# Editing a nanobody against an archaeal carboxymuconolactone decarboxylase family protein

Target, an archaeal carboxymuconolactone decarboxylase family protein: MGGRKMRSGDEALKAFQKFSEDFPEDFQKFTTFASKPYMFFDPKTRELIITTILAAKGYESEFKFHLNELMRNGFTTEELKNLLLLLLIYLGAPKFLQVFRWCKEEGKL

Starting nanobody, numbered sequentially along its chain: QVQLQESGGGLVQAGGSLRLSCTYSGQSSFIYAVGWFRQAPGKERETVATIWKNGKSAQYADAVKGRFTISRDNAKDTVYLEMNSLKPEDTAVYYCASGAIRGGGGFEINWGQGTQVTVSS

The predicted pose of the binder on its target:
């Protein structure tokens, strides 16, 4: 388990667990605050917003997770293609190509 | 993904009591909280009670404080809502929900199917 540093979900999860243990009152407030937008938007709209932000920031693992959630909530392949074209227009070809590859790796294109 | 199943709903007279159960299962990374929500016809879903895994105890909506108690049995992966001194205003579909964080730092909120609670006068 030694010295490999990972920017994996395992490290982020452990950080959240430690956050909850070391700062339980603040963690409770944080999760209470964060839950409101999750419940405000319908699932398709929520996942579209999150997936787009993650694509723009380049968080591959988180993007792939939320892309799968977005498609499960009724986002179609045609909608996905148009989302990618919006990324091309507003974020440029390198980001478009990166996210297009991620979508193909997840089997969504 | 966490799956939740509610039980214990039904019809009860005002002043009566019910105990709701929520059993959760399925793949999850870190379930940090489980809660009860309710939705009356034509109204928005609202928080009833929430219990966190660590630290602070339960949190309750003002309308149910002193009457409802949420509790957690980790051995059975079950959360309970004991509802006492029930009022007609408590009539709603009651939903169990989990808050979880998965690998990659993604939040997950999962809902049960709901159980009807009807309080007659």
């Amino acid at each position: 388990m030694g010295g490999r540093k990972m920017r994996s979900g395992d490290e982020a999860l452990k950080a959240f667990q430690k956050f909850s243990e070391d700062f339980p009152e603040d963690f409770q407030k944080f999760t209470t605050f964060a839950s409101k937008p999750y419940m405000f938007f319908d699932p398709k709209t929520r996942e579209l917003i999150i997936t787009t932000i993650l694509a723009a920031k380049g968080y591959e693992s988180e993007f792939k997770f939320h892309l799968n959630e977005l498609m499960r909530n009724g986002f179609t392949t045609e909608e996905l293609k148009n989302l990618l074209l919006l990324l091309l227009i507003y974020l440029g070809a390198p980001k478009f190509l990166q996210v297009f590859r991620w979508c193909k790796e997840e089997g969504k294109l | 993904q966490v799956q939740l199943q509610e039980s214990g709903g039904g019809l009860v007279q005002a002043g009566g009591s019910l105990r709701l159960s929520c059993t959760y299962s399925g793949q999850s990374s870190f379930i940090y909280a489980v809660g009860w929500f309710r939705q009356a016809p034509g109204k928005e879903r609202e928080t009833v009670a929430t219990i966190w895994k660590n630290g602070k105890s339960a949190q309750y909506a003002d309308a149910v404080k002193g009457r409802f108690t949420i509790s957690r049995d980790n051995a059975k992966d079950t959360v309970y809502l004991e509802m006492n001194s029930l009022k007609p205003e408590d009539t709603a579909v009651y939903y169990c929900a989990s808050g979880a964080i998965r690998g990659g730092g993604g939040f997950e909120i999962n809902w049960g199917q709901g159980t009807q609670v009807t309080v007659s006068s």

Every structure and binding outcome here is a computed prediction, with no measured affinity behind it.

## 1. Candidate N54A

The predicted effect of N54A is neutral. In CDR2, the binder's Asn54 hydrogen-bonds to target Ser20, whereas alanine only rests against it. Binder Phe107 gains target Thr31, while contacts with target Met39 and Tyr38 loosen. The hydrogen bond appears dispensable here, and the starting design remains the parent.

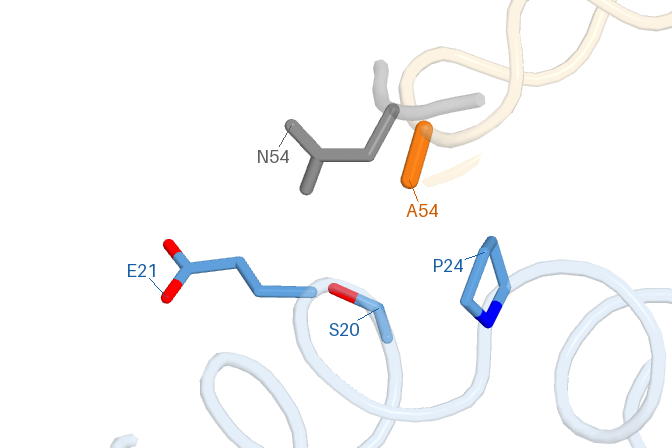
N54A near target Ser20, Glu21 and Pro24, with the old side chain gray, the new one orange and target residues blue. Dashes in these pictures mark polar contacts in a single prediction; the text follows the consensus of the predictions, so the two can differ.

## 2. Candidate Y32L/N54S

Y32L/N54S has a strongly negative predicted effect. The parent's Tyr32, in CDR1, lies against target Phe27 and Thr31, but the candidate has no reliable pose to compare. Since position 54 tolerates alanine, suspicion falls on replacing the broad aromatic ring with leucine, although neither edit is tested alone.

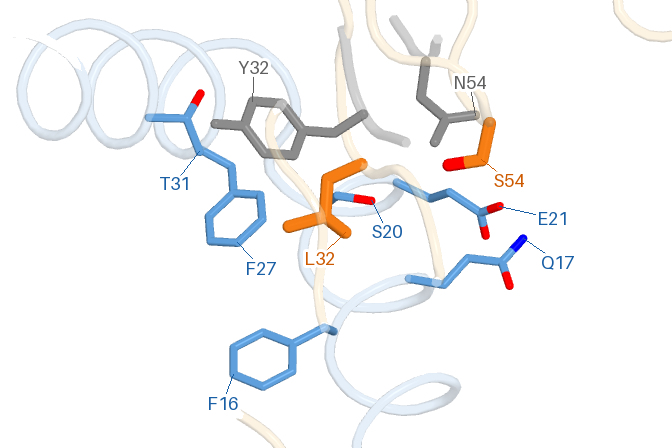
Y32L/N54S with target Phe16, Gln17, Ser20, Glu21, Phe27 and Thr31.

## 3. Candidate N54G/K56S

For N54G/K56S, the predicted effect is negative. Glycine removes the side chain that bonds to target Ser20, while the binder's Lys56 has no stable contact to lose. Glycine might make CDR2 too flexible, but the candidate's placement is too uncertain to show a cause.

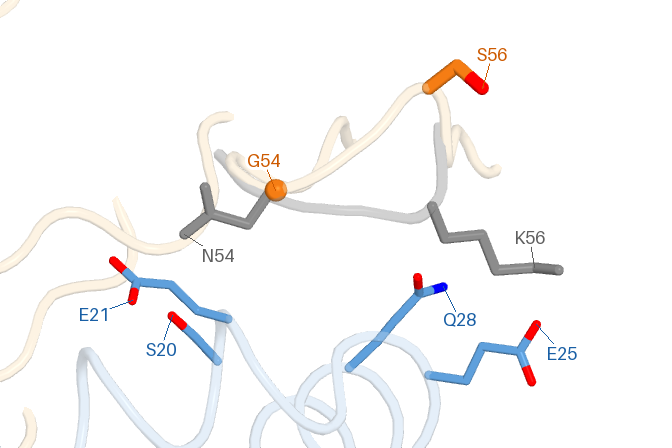
N54G/K56S with target Ser20, Glu21, Glu25 and Gln28.

## 4. Candidate A33R/G55L

A33R/G55L comes out neutral in the prediction. The binder's Gly55 only grazes target Pro24, while leucine there lies across Pro24, Glu25 and Gln28. The new Arg33 in CDR1 just reaches target Ser35, and framework Phe37 loses target Met39. Covering more of this largely polar patch brings no net gain, so the parent stays.

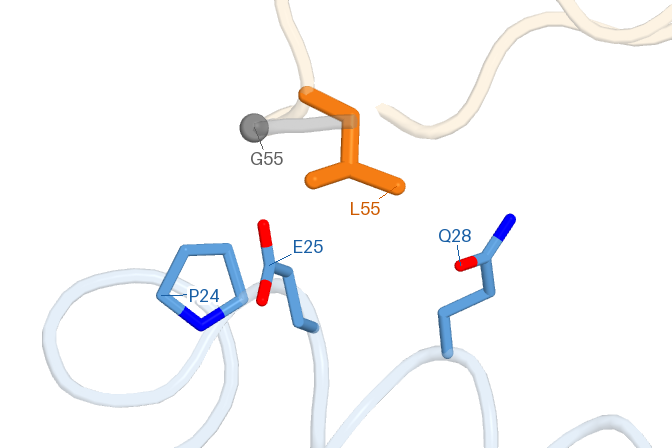
G55L beside target Pro24, Glu25 and Gln28.

## 5. Candidate W52N/G104H

The predicted effect is negative for W52N/G104H. The parent's Trp52, in CDR2, presses against target Gln28 and hydrogen-bonds to Thr31, a combination the much smaller asparagine may struggle to reproduce. The binder's Gly104, in CDR3, merely brushes target Gly9 and Glu62. No dependable pose emerges, and either edit could be responsible.

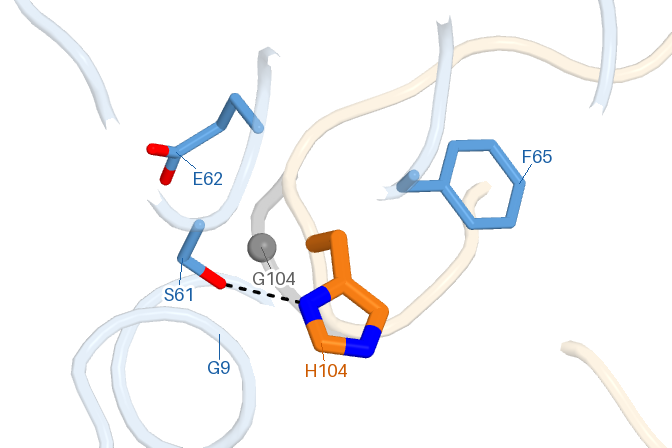
G104H near target Gly9, Ser61, Glu62 and Phe65.

## 6. Candidate K56L

K56L alone has a neutral predicted effect. Leucine gives this CDR2 position a contact with target Glu25, where lysine has no steady partner. A hydrocarbon side chain probably gains little beside a charged residue, and the edit is not kept.

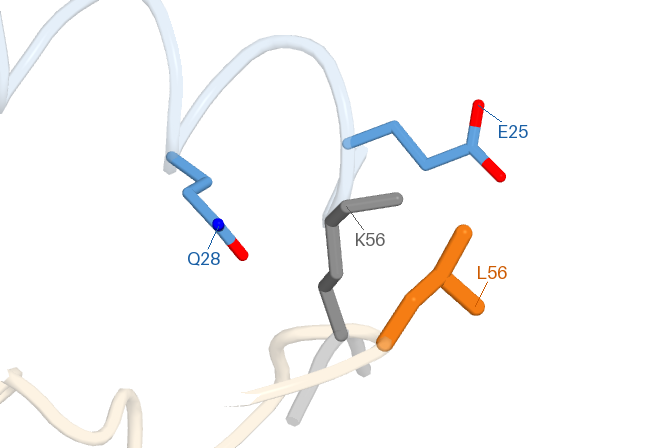
K56L near target Glu25 and Gln28.

## 7. Candidate Y32R/S57A

With Y32R/S57A, the predicted effect is strongly negative, and the binder finds no trustworthy pose. Its Ser57 only skims target Gln28, but Tyr32 covers target Phe27 and Thr31, a surface that should suit a ring better than a charged arginine. Together with Y32L/N54S, this suggests that the tyrosine matters, though both candidates carry a second edit.

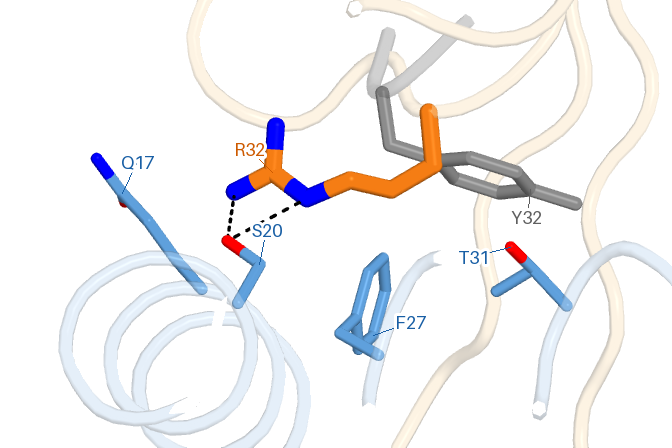
Y32R with target Gln17, Ser20, Phe27 and Thr31.

## 8. Candidate G55A/G106V

G55A/G106V has a positive predicted effect and becomes the parent. Both glycines make only glancing contact. Now the binder's Ala55 meets target Gln28, and Val106 in CDR3 rests on target His66 and Glu69. The backbone of binder Ser57 also bonds to Gln28, although some contacts with target Met39, Phe65 and Tyr38 are lost. The small side chains may fill gaps and steady the loops, but their contributions cannot be separated.

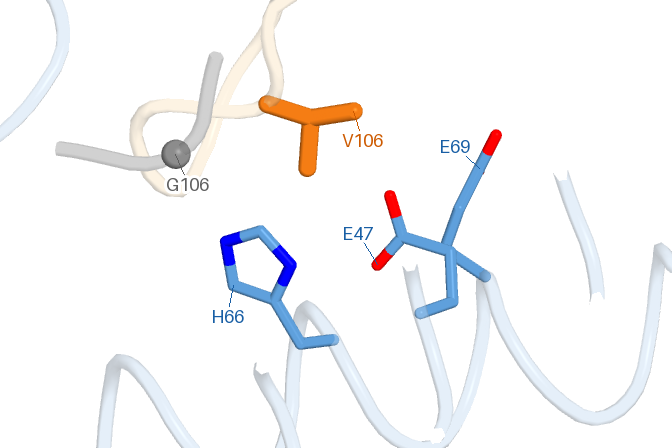
G106V with target Glu47, His66 and Glu69.

## 9. Candidate G104Y

The predicted effect of G104Y is strongly positive. In the parent, Gly104 makes a backbone hydrogen bond with target Gly9. Tyrosine instead fits against target Met6, Arg7, Gly9, Ala12, Ser61, Glu62 and Phe65. It hydrogen-bonds to the Met6 backbone, and its own backbone bonds to target His66.

This single edit earns the credit, probably because the ring fills space between two helical stretches while the hydroxyl finds a polar partner. It is carried forward.

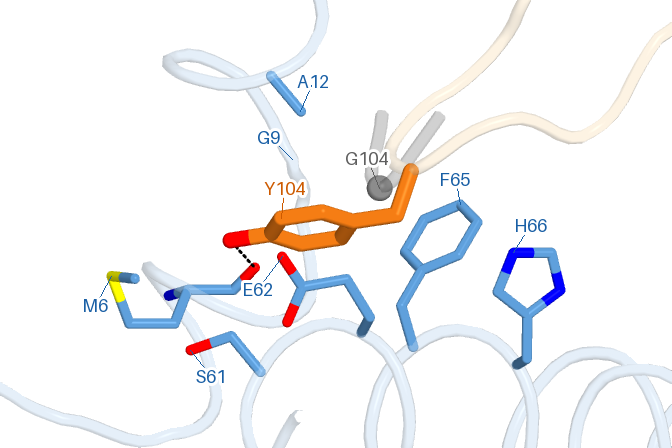
G104Y among target Met6, Gly9, Ala12, Ser61, Glu62, Phe65 and His66.

## 10. Candidate K56G/I109E

K56G/I109E is strongly negative in its predicted effect. The binder's Lys56 still lacks a steady partner, but Ile109 in CDR3 lies against target Met39. Glutamate would put a charge beside that nonpolar side chain, and glycine could loosen CDR2. Without a reliable pose, both explanations remain conjecture.

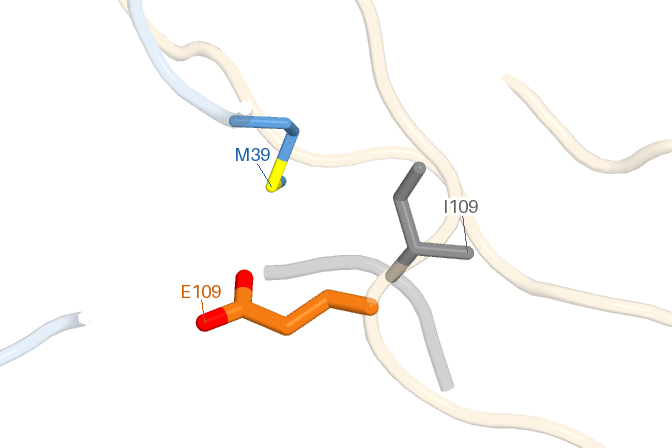
I109E beside target Met39, with the candidate laid onto the parent's pose.

## 11. Candidate S29V/G105L

For S29V/G105L, the predicted effect is positive, and both edits enter the parent. Position 29 in CDR1 only grazes target Leu13, before and after. In CDR3, Leu105 settles against target Phe16 and Phe30, where glycine offered almost nothing. Binder Phe107 gains target Ala34, while a few contacts lapse, including Tyr104's bond to target Met6. Burying leucine against aromatic rings is the likelier source of the gain, though it is not isolated.

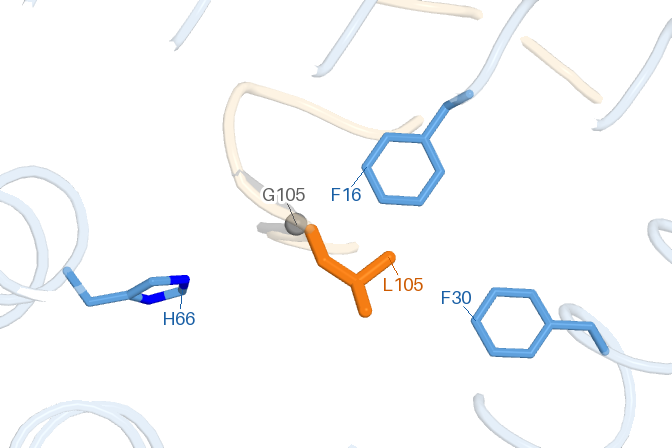
G105L with target Phe16, Phe30 and His66.

## 12. Candidate I101F/R102P

I101F/R102P gives a strongly negative predicted effect, with no credible pose. The parent's Ile101 fits against target Phe16 and Phe27, and its Arg102 forms a salt bridge with target Glu69, despite the like charge of target Arg72 nearby. Phenylalanine may crowd the first site, while proline removes the bridge and constrains the CDR3 backbone.

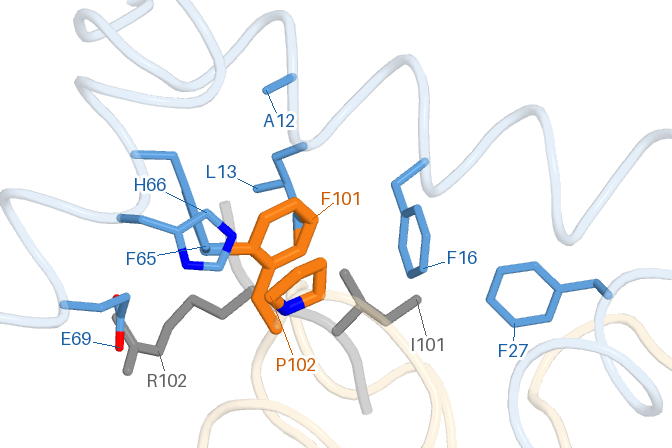
I101F/R102P with target Ala12, Leu13, Phe16, Phe27, Phe65, His66 and Glu69.

## 13. Candidate Q59L/I109L

The predicted effect of Q59L/I109L is neutral, leaving the parent in place. Binder position 59 stays at the margin, brushing target Gln28 and no longer Thr32. Leu109 touches target Met39 more lightly than isoleucine does, which suggests that a snug fit there is not essential when the side chain stays nonpolar.

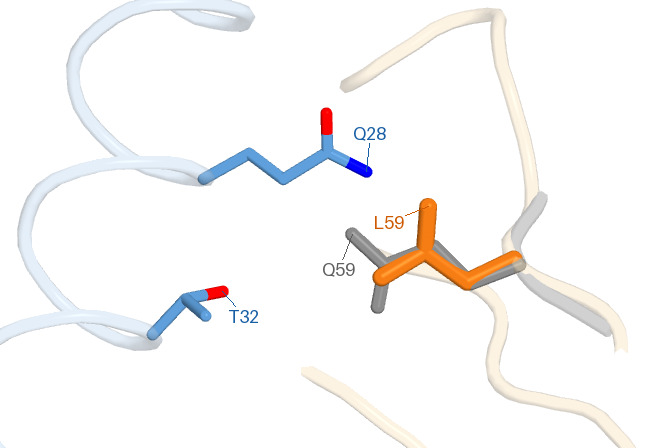
Q59L near target Gln28 and Thr32.

## 14. Candidate N54G/Y104G

N54G/Y104G has a strongly negative predicted effect. Binder Gly104 keeps the backbone bond to target His66 but gives up the tyrosine's packing and its hydrogen bond, which in this parent goes to the target Ser8 backbone. Gly54 loses target Ser20 and Glu21, and binder residues 55, 105 and 106 also shed contacts. The earlier gain from G104Y makes the missing ring the leading explanation, though N54G may contribute.

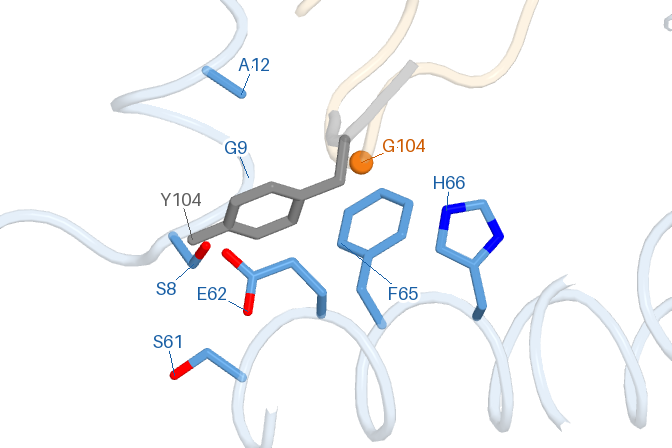
Y104G with target Ser8, Gly9, Ala12, Ser61, Glu62, Phe65 and His66.

## 15. Candidate N54A/A55P

With N54A/A55P, the predicted effect is negative. Binder Pro55 extends alanine's contact with target Gln28 to Pro24 and Glu25, but Ala54 loses the bond to Ser20 and the packing on Glu21. N54A was neutral in the starting design, so proline may be distorting the loop, or Asn54 may matter more in this parent.

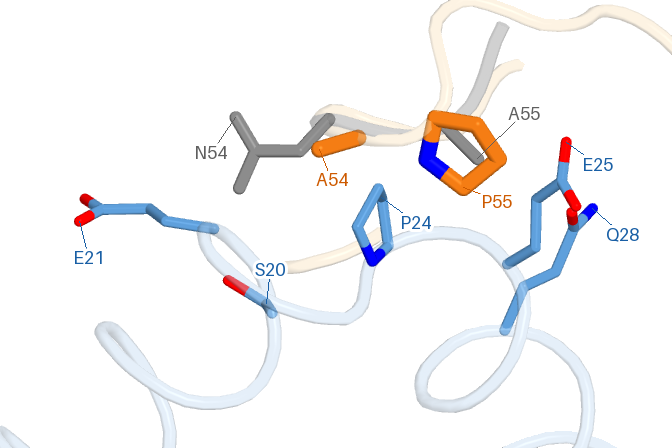
N54A/A55P with target Ser20, Glu21, Pro24, Glu25 and Gln28.

## 16. Candidate W52T/V106F

The predicted effect is strongly negative for W52T/V106F. Binder Thr52 still meets target Gln28 but lacks tryptophan's hydrogen bond to Thr31, and nearby Asn54 lets go of target Ser20 and Glu21. Binder Phe106 contacts target Phe16, abandoning valine's partners Phe65 and Glu69. Shrinking one side chain and enlarging the other may unsettle both loops.

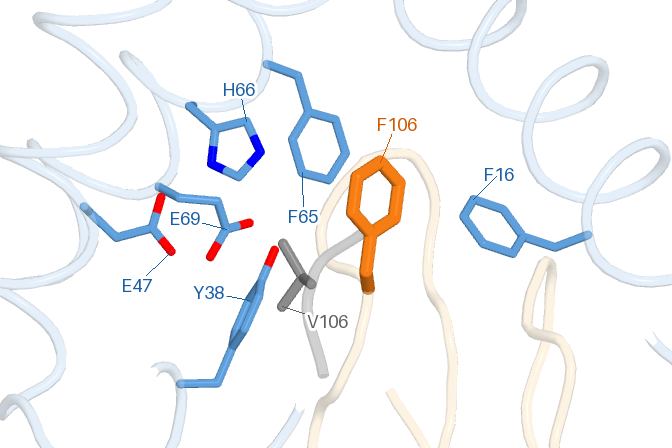
V106F with target Phe16, Tyr38, Glu47, Phe65, His66 and Glu69.

## 17. Candidate G103R/F107Y

G103R/F107Y has a strongly negative predicted effect. The binder's Gly103 sits lightly against target Gly9, Ala12, Leu13, Phe16 and Phe65, whereas arginine packs against Gly9 and forms a salt bridge with Asp10. Binder Tyr107 keeps the packing and backbone bond with target Tyr38, but trades target Phe30 and Ala34 for Ser35. Binder Leu105 and Val106 lose contacts too. The new bridge apparently cannot offset the disturbed CDR3 packing, whichever edit causes it.

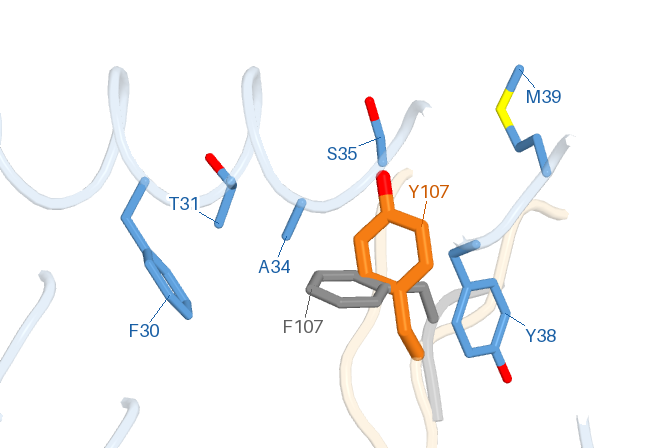
F107Y with target Phe30, Thr31, Ala34, Ser35, Tyr38 and Met39.

## What the predictions favor

The best design is candidate 11, carrying S29V/G55A/G104Y/G105L/G106V. Its predicted binding is much better than that of the starting design, and its interface is modelled with confidence.

Final sequence: QVQLQESGGGLVQAGGSLRLSCTYSGQSVFIYAVGWFRQAPGKERETVATIWKNAKSAQYADAVKGRFTISRDNAKDTVYLEMNSLKPEDTAVYYCASGAIRGYLVFEINWGQGTQVTVSS

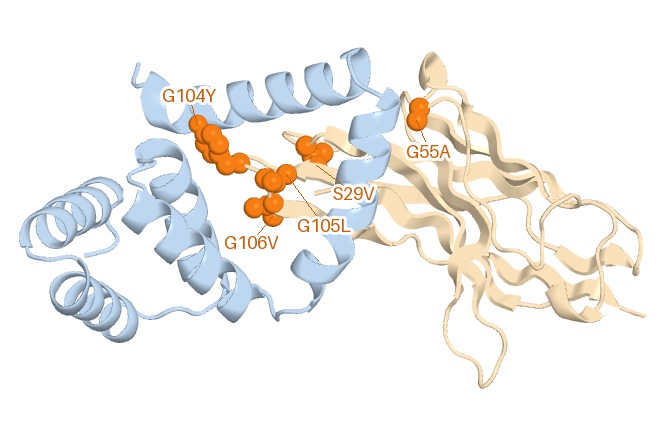
The whole final complex, with the target pale blue, the binder pale orange and side chains that differ from the start as orange spheres.

The predictions favor a CDR3 that fills the space along the target's helices. The clearest preference is tyrosine at binder position 104, packing near target Ala12, Glu62 and Phe65 while bonding to target backbone. Around it, they favor nonpolar side chains of fitting size: Ile101 and Leu105 against target Phe16, Val106 against Phe65 and Glu69, and Phe107 against target Phe30, Ala34 and Tyr38. The binder's Arg102 supplies a salt bridge to target Glu69.

In the other loops, the favored design keeps aromatic Phe30 and Tyr32 against target Phe27, and Trp52 bonded to target Thr31. Binder Asn54 pairs with target Ser20, beside a small Ala55. Leucine at binder position 55, 56 or 59 brings no evident predicted gain.

The predictions argue against shrinking binder Tyr32, Trp52 or Tyr104, enlarging positions 101, 103, 106 or 107, placing a charge against target Met39, and introducing glycine at binder 54 or 56 or proline at 55 or 102. These warnings come from paired edits and are therefore tentative. Overall, an added contact or salt bridge looks worthwhile only when the surrounding fit survives.